Mutational analysis of a minibinder against MobC

The target was the mobilisation protein MobC from Flavobacteriales, possibly a single domain of it.

Target sequence: MENFRTYLLGKGLSHLQGAERKKIYAEYKREYVRNFMKQKRSKHQVIELFLTEKDYERLTKTAQHYGLSRSSFCQQLVLSNISDTVWIPNQQLISELQISIKKIGNNINQIARIANSKKELTHQLWEEAYQKLHQLEELIKENLSHPELFVKT

Starting binder: DEEERIIRAILDLATFMLKNGYFELLINMSSLLNRAILSEVSGDPSEPPVSKEDIERFKKEAEAAIEEAGADPSLEEALDILIRFLSRFA

In silico complex, binder last:
């Protein structure tokens, strides 16, 4: 599937900005996932699993814990058990993102010391920064189910 | 307050990059900040120093991402603030 810039150009929307552009990006992502799944199904075989309600709930909870869809989690289990190749979820990317956020937090304190003779940030600014850093950690968890995270080697 | 502006710019850019799937860009930004600050404090010399070329490459990539996502003009201002800060160390 084409990249977002090419998608906008093809629709005559390259001039869009702000909220309207964000709306189109959300539509683009939805179509990207749909086309990815369509292509995947055209090149793959499908099996059905019949699970009890209890086992389905356990599967759902476990997959969510790792930030995977149920099908992706099942695929990982199957491939790791029957293949010499291990399908690795994007745990390395997730770890790199988490490390990056922690480094930013550490650097914020150092920035105050370097950029100005002030010794410490105000309590209010530090609380705001901590809240934002926490939100970034949660966003990393949300992005674990993004299709690109599963495809990267 | 200059450090507040720098800190808010970093956090706004990080939020933008994460929300819009620019993960490598976020990792690169964090690396540049860490390298710049370590160069100034000389606490861990194992990281290579930041160069003007590194900053320019990051700037170009960040500008492309902001344009691609159609982000708020405030993010362009945030990027300018961050680039000026990083440039002090190159």
């Amino acid at each position: 599937m084409e990249n977002f810039r090419t998608y906008l150009l093809g629709k005559g929307l390259s001039h869009l900005q702000g909220a309207e552009r964000k709306k189109i990006y959300a539509e683009y992502k939805r179509e990207y996932v749909r086309n990815f799944m369509k292509q995947k199904r055209s090149k793959h075989q499908v099996i059905e699993l019949f699970l009890t309600e209890k086992d389905y709930e356990r599967l759902t909870k476990t997959a969510q814990h790792y930030g995977l869809s149920r099908s992706s989690f099942c695929q990982q289990l199957v491939l790791s058990n029957i293949s010499d190749t291990v399908w690795i979820p994007n745990q390395q990317l997730i770890s790199e993102l988490q490390i990056s956020i922690k480094k930013i937090g550490n650097n914020i304190n150092q920035i105050a010391r370097i950029a100005n003779s002030k010794k410490e940030l105000t309590h209010q600014l530090w609380e705001e920064a901590y809240q934002k850093l926490h939100q970034l950690e949660e966003l990393i968890k949300e992005n674990l189910s993004h299709p690109e995270l599963f495809v990267k080697t | 307050d200059e450090e507040e502006r720098i800190i808010r710019a970093i956090l706004d850019l990080a939020t933008f990059m994460l929300k819009n799937g620019y993960f490598e860009l976020l990792i690169n930004m964090s690396s540049l900040l860490n390298r710049a600050i370590l160069s100034e404090v000389s606490g861990d010399p194992s990281e290579p120093p930041v160069s003007k070329e590194d900053i320019e490459r990051f700037k170009k990539e960040a500008e492309a991402a902001i344009e691609e996502a159609g982000a708020d003009p405030s993010l362009e201002e945030a990027l300018d603030i961050l680039i000026r800060f990083l440039s002090r160390f190159a």

All structures here were modelled, so every effect on binding is a prediction and not a measurement.

(1) The first variant was L18I/A69G. Binder Leu18, in helix 1, lay against target Leu136, Leu139 and Ile140, while Ala69, in helix 3, had no lasting contact. The result was a predicted loss, and the starting design remained the incumbent. The variant could not be placed reliably on the target. Isoleucine may have fitted the patch poorly, or glycine may have destabilised helix 3.

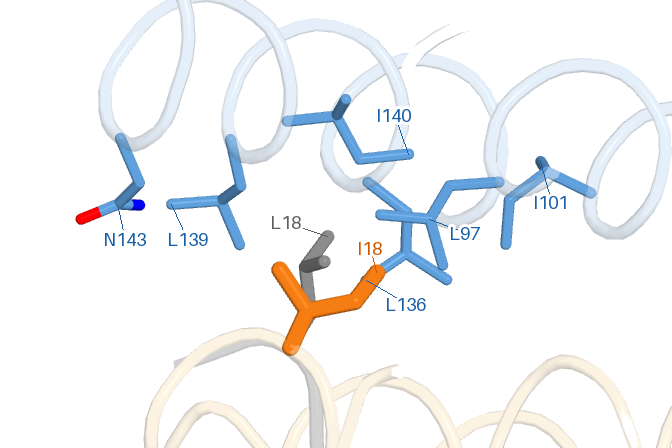
L18I near target Leu136, Leu139 and Ile140, with the old side chain gray, the new one orange and the target's residues blue. Each close-up shows one of several predicted models, with close polar atoms joined by dashes; some don't hold up in repeat predictions, and the text doesn't count them.

(2) In D1E/R88E, the binder's N-terminal Asp1 had formed a salt bridge with target Lys118, and Arg88, in helix 4, had made no regular contact. The variant scored level with the incumbent and was not kept. Glu1 lost the bridge and sat near the like charge of target Glu120, while Glu88 stayed out of the interface. The terminal bridge was probably worth little.

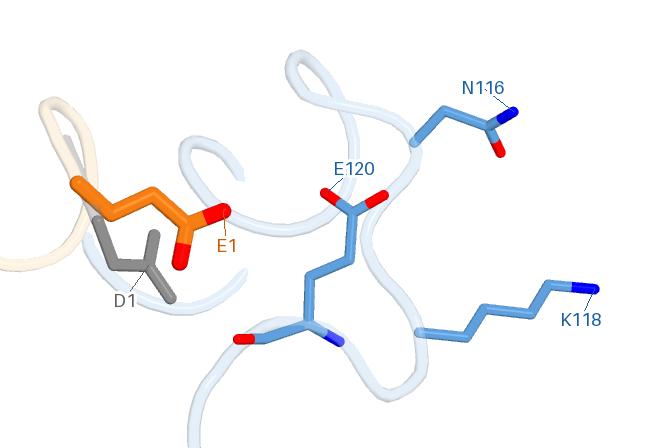
D1E beside target Asn116, Lys118 and Glu120.

(3) K19R/E40M changed binder Lys19, which rested on target Leu139, and Glu40 in helix 2, which grazed target Ile114. The modelled interaction got stronger, and this variant became the incumbent. Arg19 kept the Leu139 contact and Met40 settled against Ile114, although binder Leu26 lost its contact with target Leu97. Methionine plausibly suited an aliphatic neighbour better than a carboxylate did, but neither mutation was tested alone.

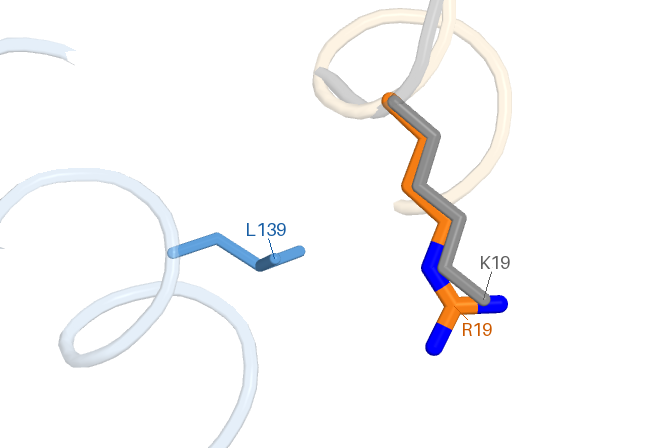
K19R next to target Leu139.

(4) R8H/M40D replaced binder Arg8, which touched target Leu125 and paired with Glu128, together with Met40, the partner of target Ile114. Predicted binding was essentially unchanged, and the incumbent stood. His8 retained Leu125 without the salt bridge, Asp40 only brushed Ile114, and binder Asn34 picked up target Lys103. Both positions therefore seemed tolerant, which cautioned against crediting the previous gain to Met40.

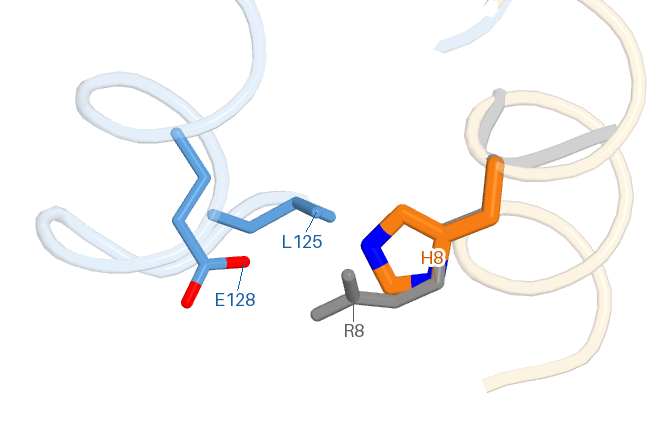
R8H with target Leu125 and Glu128, the old binder superposed on the new pose.

(5) I10V/L11K altered adjacent residues in binder helix 1. Ile10 had been in marginal contact with target Ile104, Ile108 and Ile111, whereas Leu11 had nestled among Ile108, Ala129, Lys132 and Leu133. The variant scored far below the incumbent, and no dependable binding arrangement emerged. A charge in a mostly hydrophobic site, close to the target's own Lys132, was the likely cause, though the smaller Val10 may have contributed.

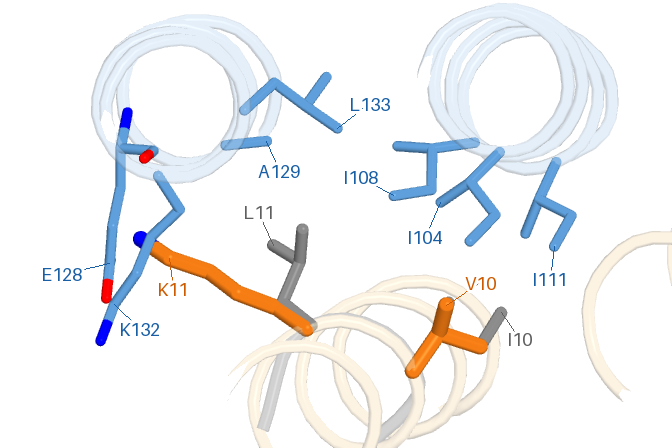
I10V/L11K superposed on the earlier design's pose, near target Ile104, Ile108, Ile111, Ala129, Lys132 and Leu133.

(6) Next came D1S/T15E. In the incumbent, binder Asp1 no longer held a steady contact, and Thr15, in helix 1, only skimmed target Leu136. A predicted gain made this variant the new incumbent. Glu15 lay along target Lys132 and Leu136 and formed a salt bridge with the lysine. Ser1 met target Glu120, and binder Glu3 gained contact with Ile114 and a bridge to Lys118, while also nearing Glu120. Glutamate seemed well matched to position 15, offering methylenes to the leucine and a charge to the lysine, but Ser1 may have shared the credit.

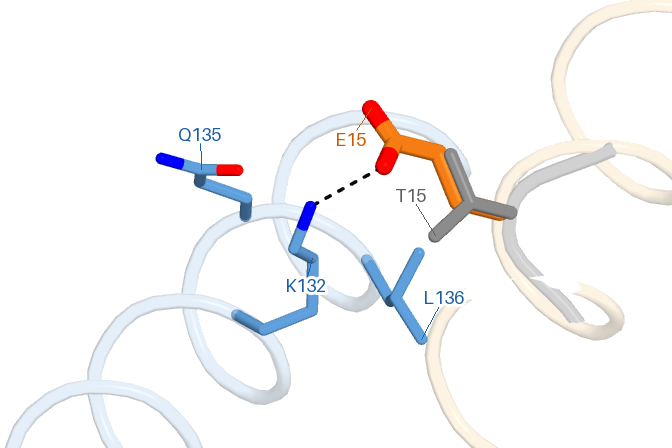
T15E beside target Lys132, Gln135 and Leu136.

(7) The single mutation I7L affected a helix 1 residue enclosed by target Ile108, Ile111, Ala112 and Leu125. The modelled interaction got much weaker. Leu7 kept Ile108 and Ile111 but exchanged Ala112 and Leu125 for Leu121. Binder Glu3, Arg8 and Leu33 also lost their contacts with target Ile114, Leu125 and Asn107, respectively. Since leucine and isoleucine are isomers, the site apparently selected for shape, and moving the branch point may have shifted the binder's seating.

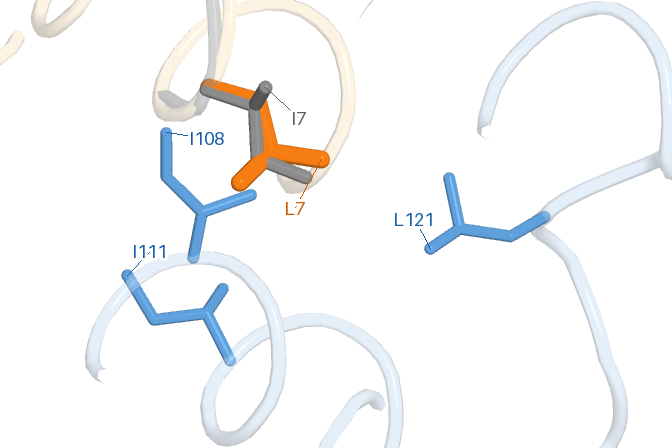
I7L with target Ile108, Ile111 and Leu121, the old binder superposed on the new pose.

(8) E4V/L18Y mutated binder Glu4, which leaned on target Leu125, and Leu18, on the patch formed by target Leu136, Leu139 and Ile140. This variant scored below the incumbent. Val4 still met Leu125. Tyr18 covered the same patch, reached Ser145 and hydrogen-bonded to the backbone of Leu139 and Ile140, while its own backbone bonded to target His146. Further gains included a salt bridge from binder Asp12 to target Lys132. These richer contacts did not explain the loss, although valine's low helix propensity or the bulk of tyrosine may have carried a cost.

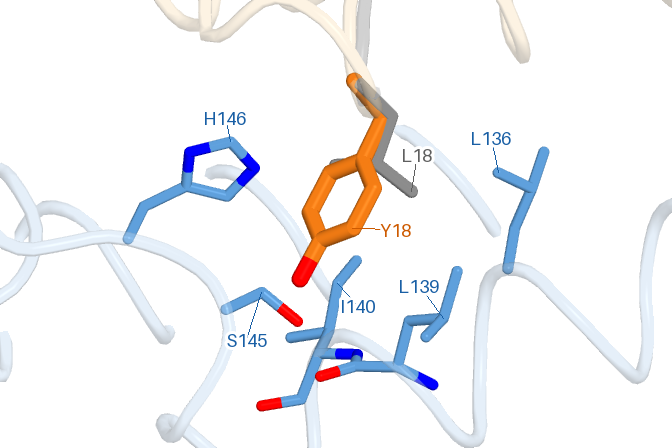
L18Y with target Leu136, Leu139, Ile140, Ser145 and His146, the old binder superposed on the new pose.

(9) E15R reversed the charge of binder Glu15, which had rested on target Leu136 and paired with Lys132. A large predicted loss followed. Arg15 retained only Leu136, and binder Arg8 now lay near the like charge of Lys132. The contacts from binder Ser1, Glu3 and Arg8 to target Glu120, Ile114 and Leu125 also disappeared. This isolated mutation suggested that the region around Lys132 favoured an acidic partner over a basic one.

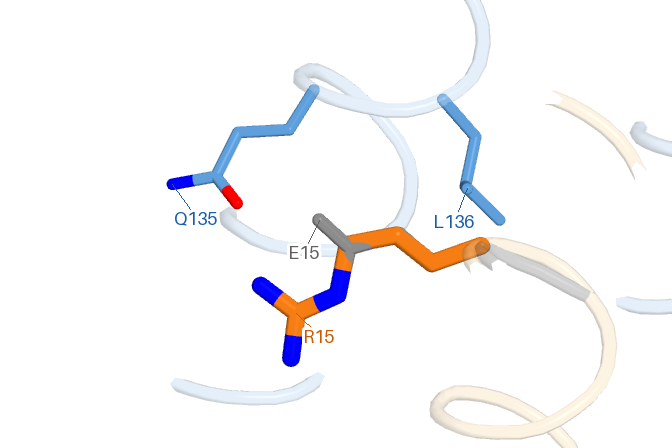
E15R with target Gln135 and Leu136, the old binder superposed on the new pose.

(10) R8Y/F23Y introduced tyrosine at binder Arg8, the partner of target Leu125 and Glu128, and at Phe23 in helix 2, which touched target Leu93, Leu97, His146, Glu148 and Leu149. The prediction hardly moved, and the incumbent was retained. Tyr8 stayed on Leu125 and replaced the Glu128 salt bridge with a hydrogen bond. Tyr23 held Leu93 and Leu97 but traded its other partners for Leu144. Either aromatic ring appeared able to cover those leucines.

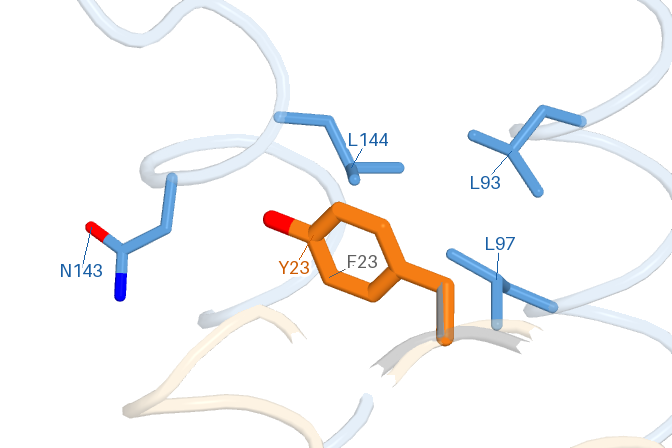
F23Y with target Leu93, Leu97, Asn143 and Leu144, the old binder superposed on the new pose.

(11) A14M/L26V involved two lightly engaged binder residues: Ala14, near target Ile104 and Leu136, and Leu26, near Leu97, Ile101 and Ile104. The modelled interaction weakened. Met14 made firm contact with Ile104 and Leu136, as did Val26 with Leu97. Binder Ile10 gained target Ile108, and Leu18 gained Ile101 but left Leu139. Methionine may have crowded Leu18, or valine may have supported helix 2 less well; the pair could not be separated.

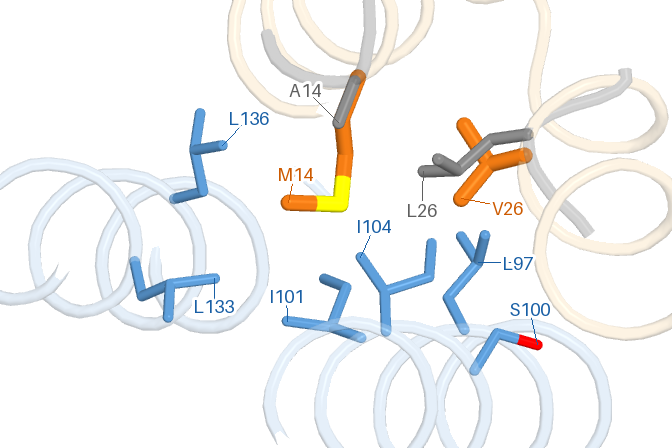
A14M/L26V among target Leu97, Ser100, Ile101, Ile104, Leu133 and Leu136.

(12) L18S placed a small polar residue where binder Leu18 had covered target Leu136, Leu139 and Ile140. The variant scored far below the incumbent, and its position on the target was left uncertain. Serine presumably could not bury this aliphatic patch. With no accompanying mutation, the result pointed directly to a need for nonpolar surface at position 18.

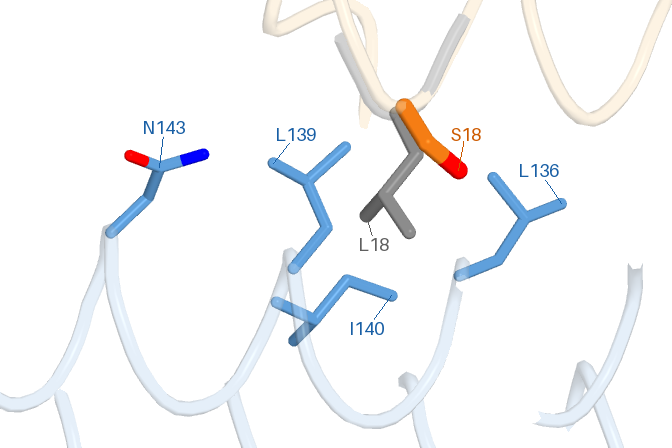
L18S near target Leu136, Leu139, Ile140 and Asn143.

(13) I7R/L11E put charges on successive turns of binder helix 1. Ile7 had contacted target Ile108, Ile111, Ala112 and Leu125, and Leu11 had contacted Ile108, Ala129, Lys132 and Leu133. The predicted loss was large, and modelling yielded no trustworthy complex. Burying charged groups among these largely nonpolar residues was probably too costly, even with Lys132 nearby for the glutamate. Position 11 had now fared badly with either charge, though always alongside another mutation.

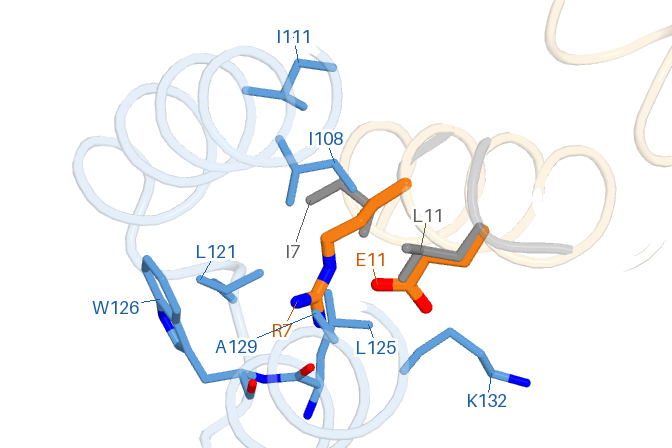
I7R/L11E superposed on the earlier design's pose, near target Ile108, Ile111, Leu121, Leu125, Trp126, Ala129 and Lys132.

(14) L18V/I27Y shortened binder Leu18, on target Leu136, Leu139 and Ile140, and enlarged Ile27, on target Glu96 and Leu97. The variant scored about the same as the incumbent, which stayed in place. Val18 gave up Leu136, while Tyr27 added Ser100. Binder Ile10 and Leu26 gained target Ile108 and Ile101, but Phe23 left Leu93 and Ser30 lost its hydrogen bond to the Ser100 backbone. Gains and losses may have cancelled. The tolerance of valine also argued against blaming β-branching alone for the loss with L18I/A69G.

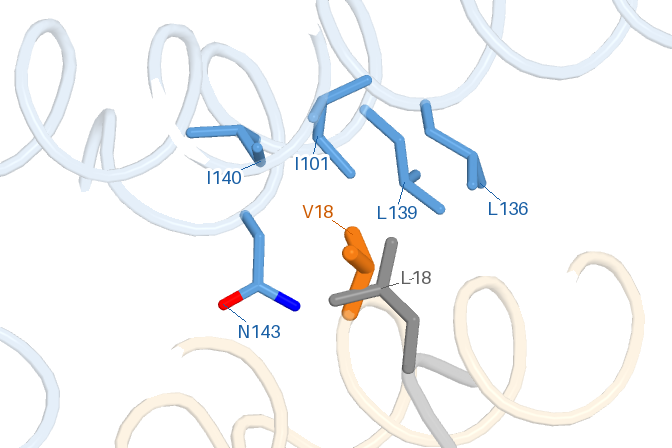
L18V near target Ile101, Leu136, Leu139, Ile140 and Asn143.

(15) I37V removed a methyl group from binder Ile37, which faced target Asn107, Gln110 and Ile111 from helix 2. The modelled interaction strengthened, and the variant took over as the incumbent. Val37 kept the same partners. In addition, binder Asn34 now rested against and hydrogen-bonded to target Asn107, and Met40 reached Ile111. The smaller side chain probably let helix 2 sit more snugly, to the benefit of its neighbours.

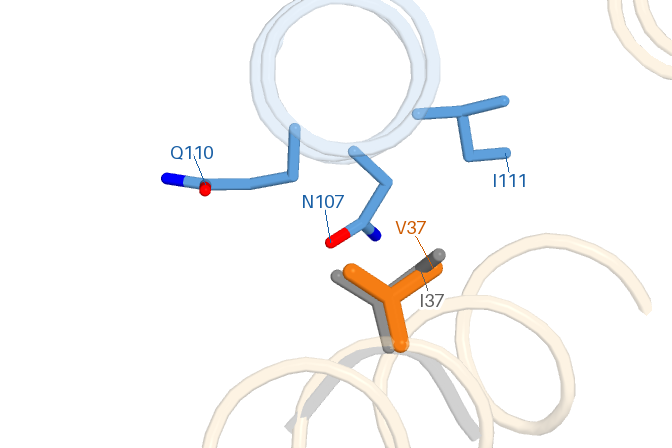
I37V with target Asn107, Gln110 and Ile111, the old binder superposed on the new pose.

(16) I7L/V41S revisited binder Ile7, still among target Ile108, Ile111, Ala112 and Leu125, and changed Val41, which touched target Gln110. The outcome was a predicted loss. Leu7 again traded Ala112 and Leu125 for Leu121, and Ser41 left Gln110, merely grazing Ile114. Binder Glu3 lost target Ile111 and its Lys118 bridge, and Asn34 no longer lay against Asn107. The repeated shift supported a preference for isoleucine at position 7, leaving the part played by Ser41 unresolved.

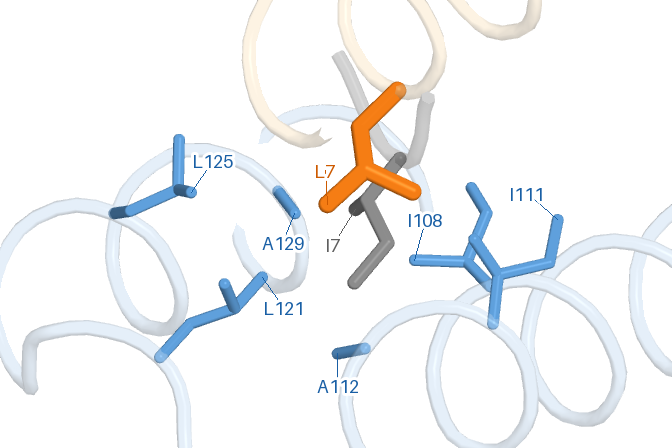
I7L among target Ile108, Ile111, Ala112, Leu121, Leu125 and Ala129.

(17) I6V/V37L combined a mutation at binder Ile6, at the fringe of target Ile111, with one at Val37, against target Asn107, Gln110 and Ile111. It scored below the incumbent. Val6 remained marginal, whereas Leu37 lost Gln110. Binder Asn34 lost both its packing and its hydrogen bond with target Asn107, and Ile7 left Leu125. The longer leucine probably undid the close fit that valine had allowed, although an effect of Val6 could not be excluded.

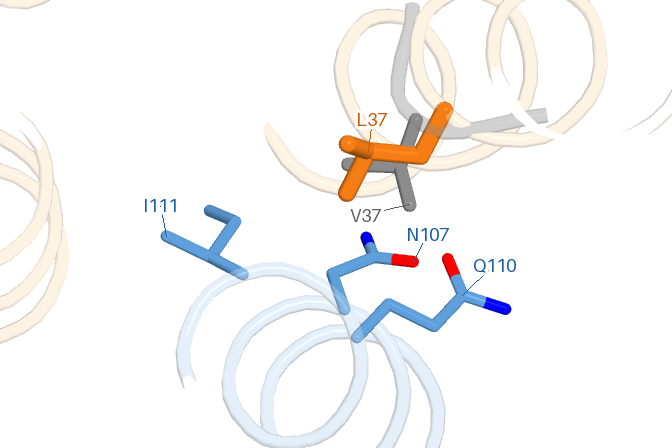
V37L beside target Asn107, Gln110 and Ile111.

The best design overall was that of variant 15, which carried D1S/T15E/K19R/I37V/E40M. It scored far above the starting binder, and its interface was predicted with confidence.

Final binder: SEEERIIRAILDLAEFMLRNGYFELLINMSSLLNRAVLSMVSGDPSEPPVSKEDIERFKKEAEAAIEEAGADPSLEEALDILIRFLSRFA

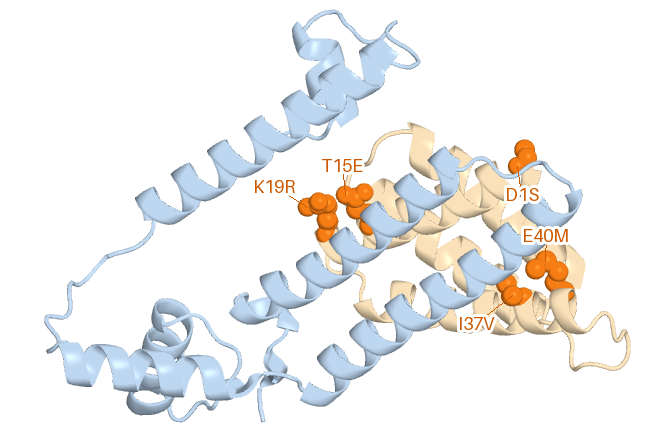
The final complex, with the target pale blue, the binder pale orange and the side chains that differ from the start as orange spheres.

Taken together, the predictions favoured a hydrophobic stripe along binder helix 1. Position 7 preferred isoleucine, against target Ile108, Ile111, Ala112 and Leu125. Position 11 was best left as leucine, between Ile108 and Leu133. Position 18 needed an aliphatic side chain for the patch at Leu136, Leu139 and Ile140; leucine served well, and valine was tolerated alongside Tyr27. Beside this stripe, glutamate at position 15 complemented target Lys132.

On binder helix 2, the models favoured a compact valine at position 37, which appeared to let Asn34 bond with target Asn107, and accepted either phenylalanine or tyrosine at position 23, over target Leu93 and Leu97. Binder positions 1, 8 and 40 were more permissive. The predictions argued against charges at positions 7 and 11, leucine at 7, arginine at 15, serine at 18 and, less certainly, leucine at 37. Additional contacts did not in themselves improve predicted binding, which seemed to depend more on matching shape and charge.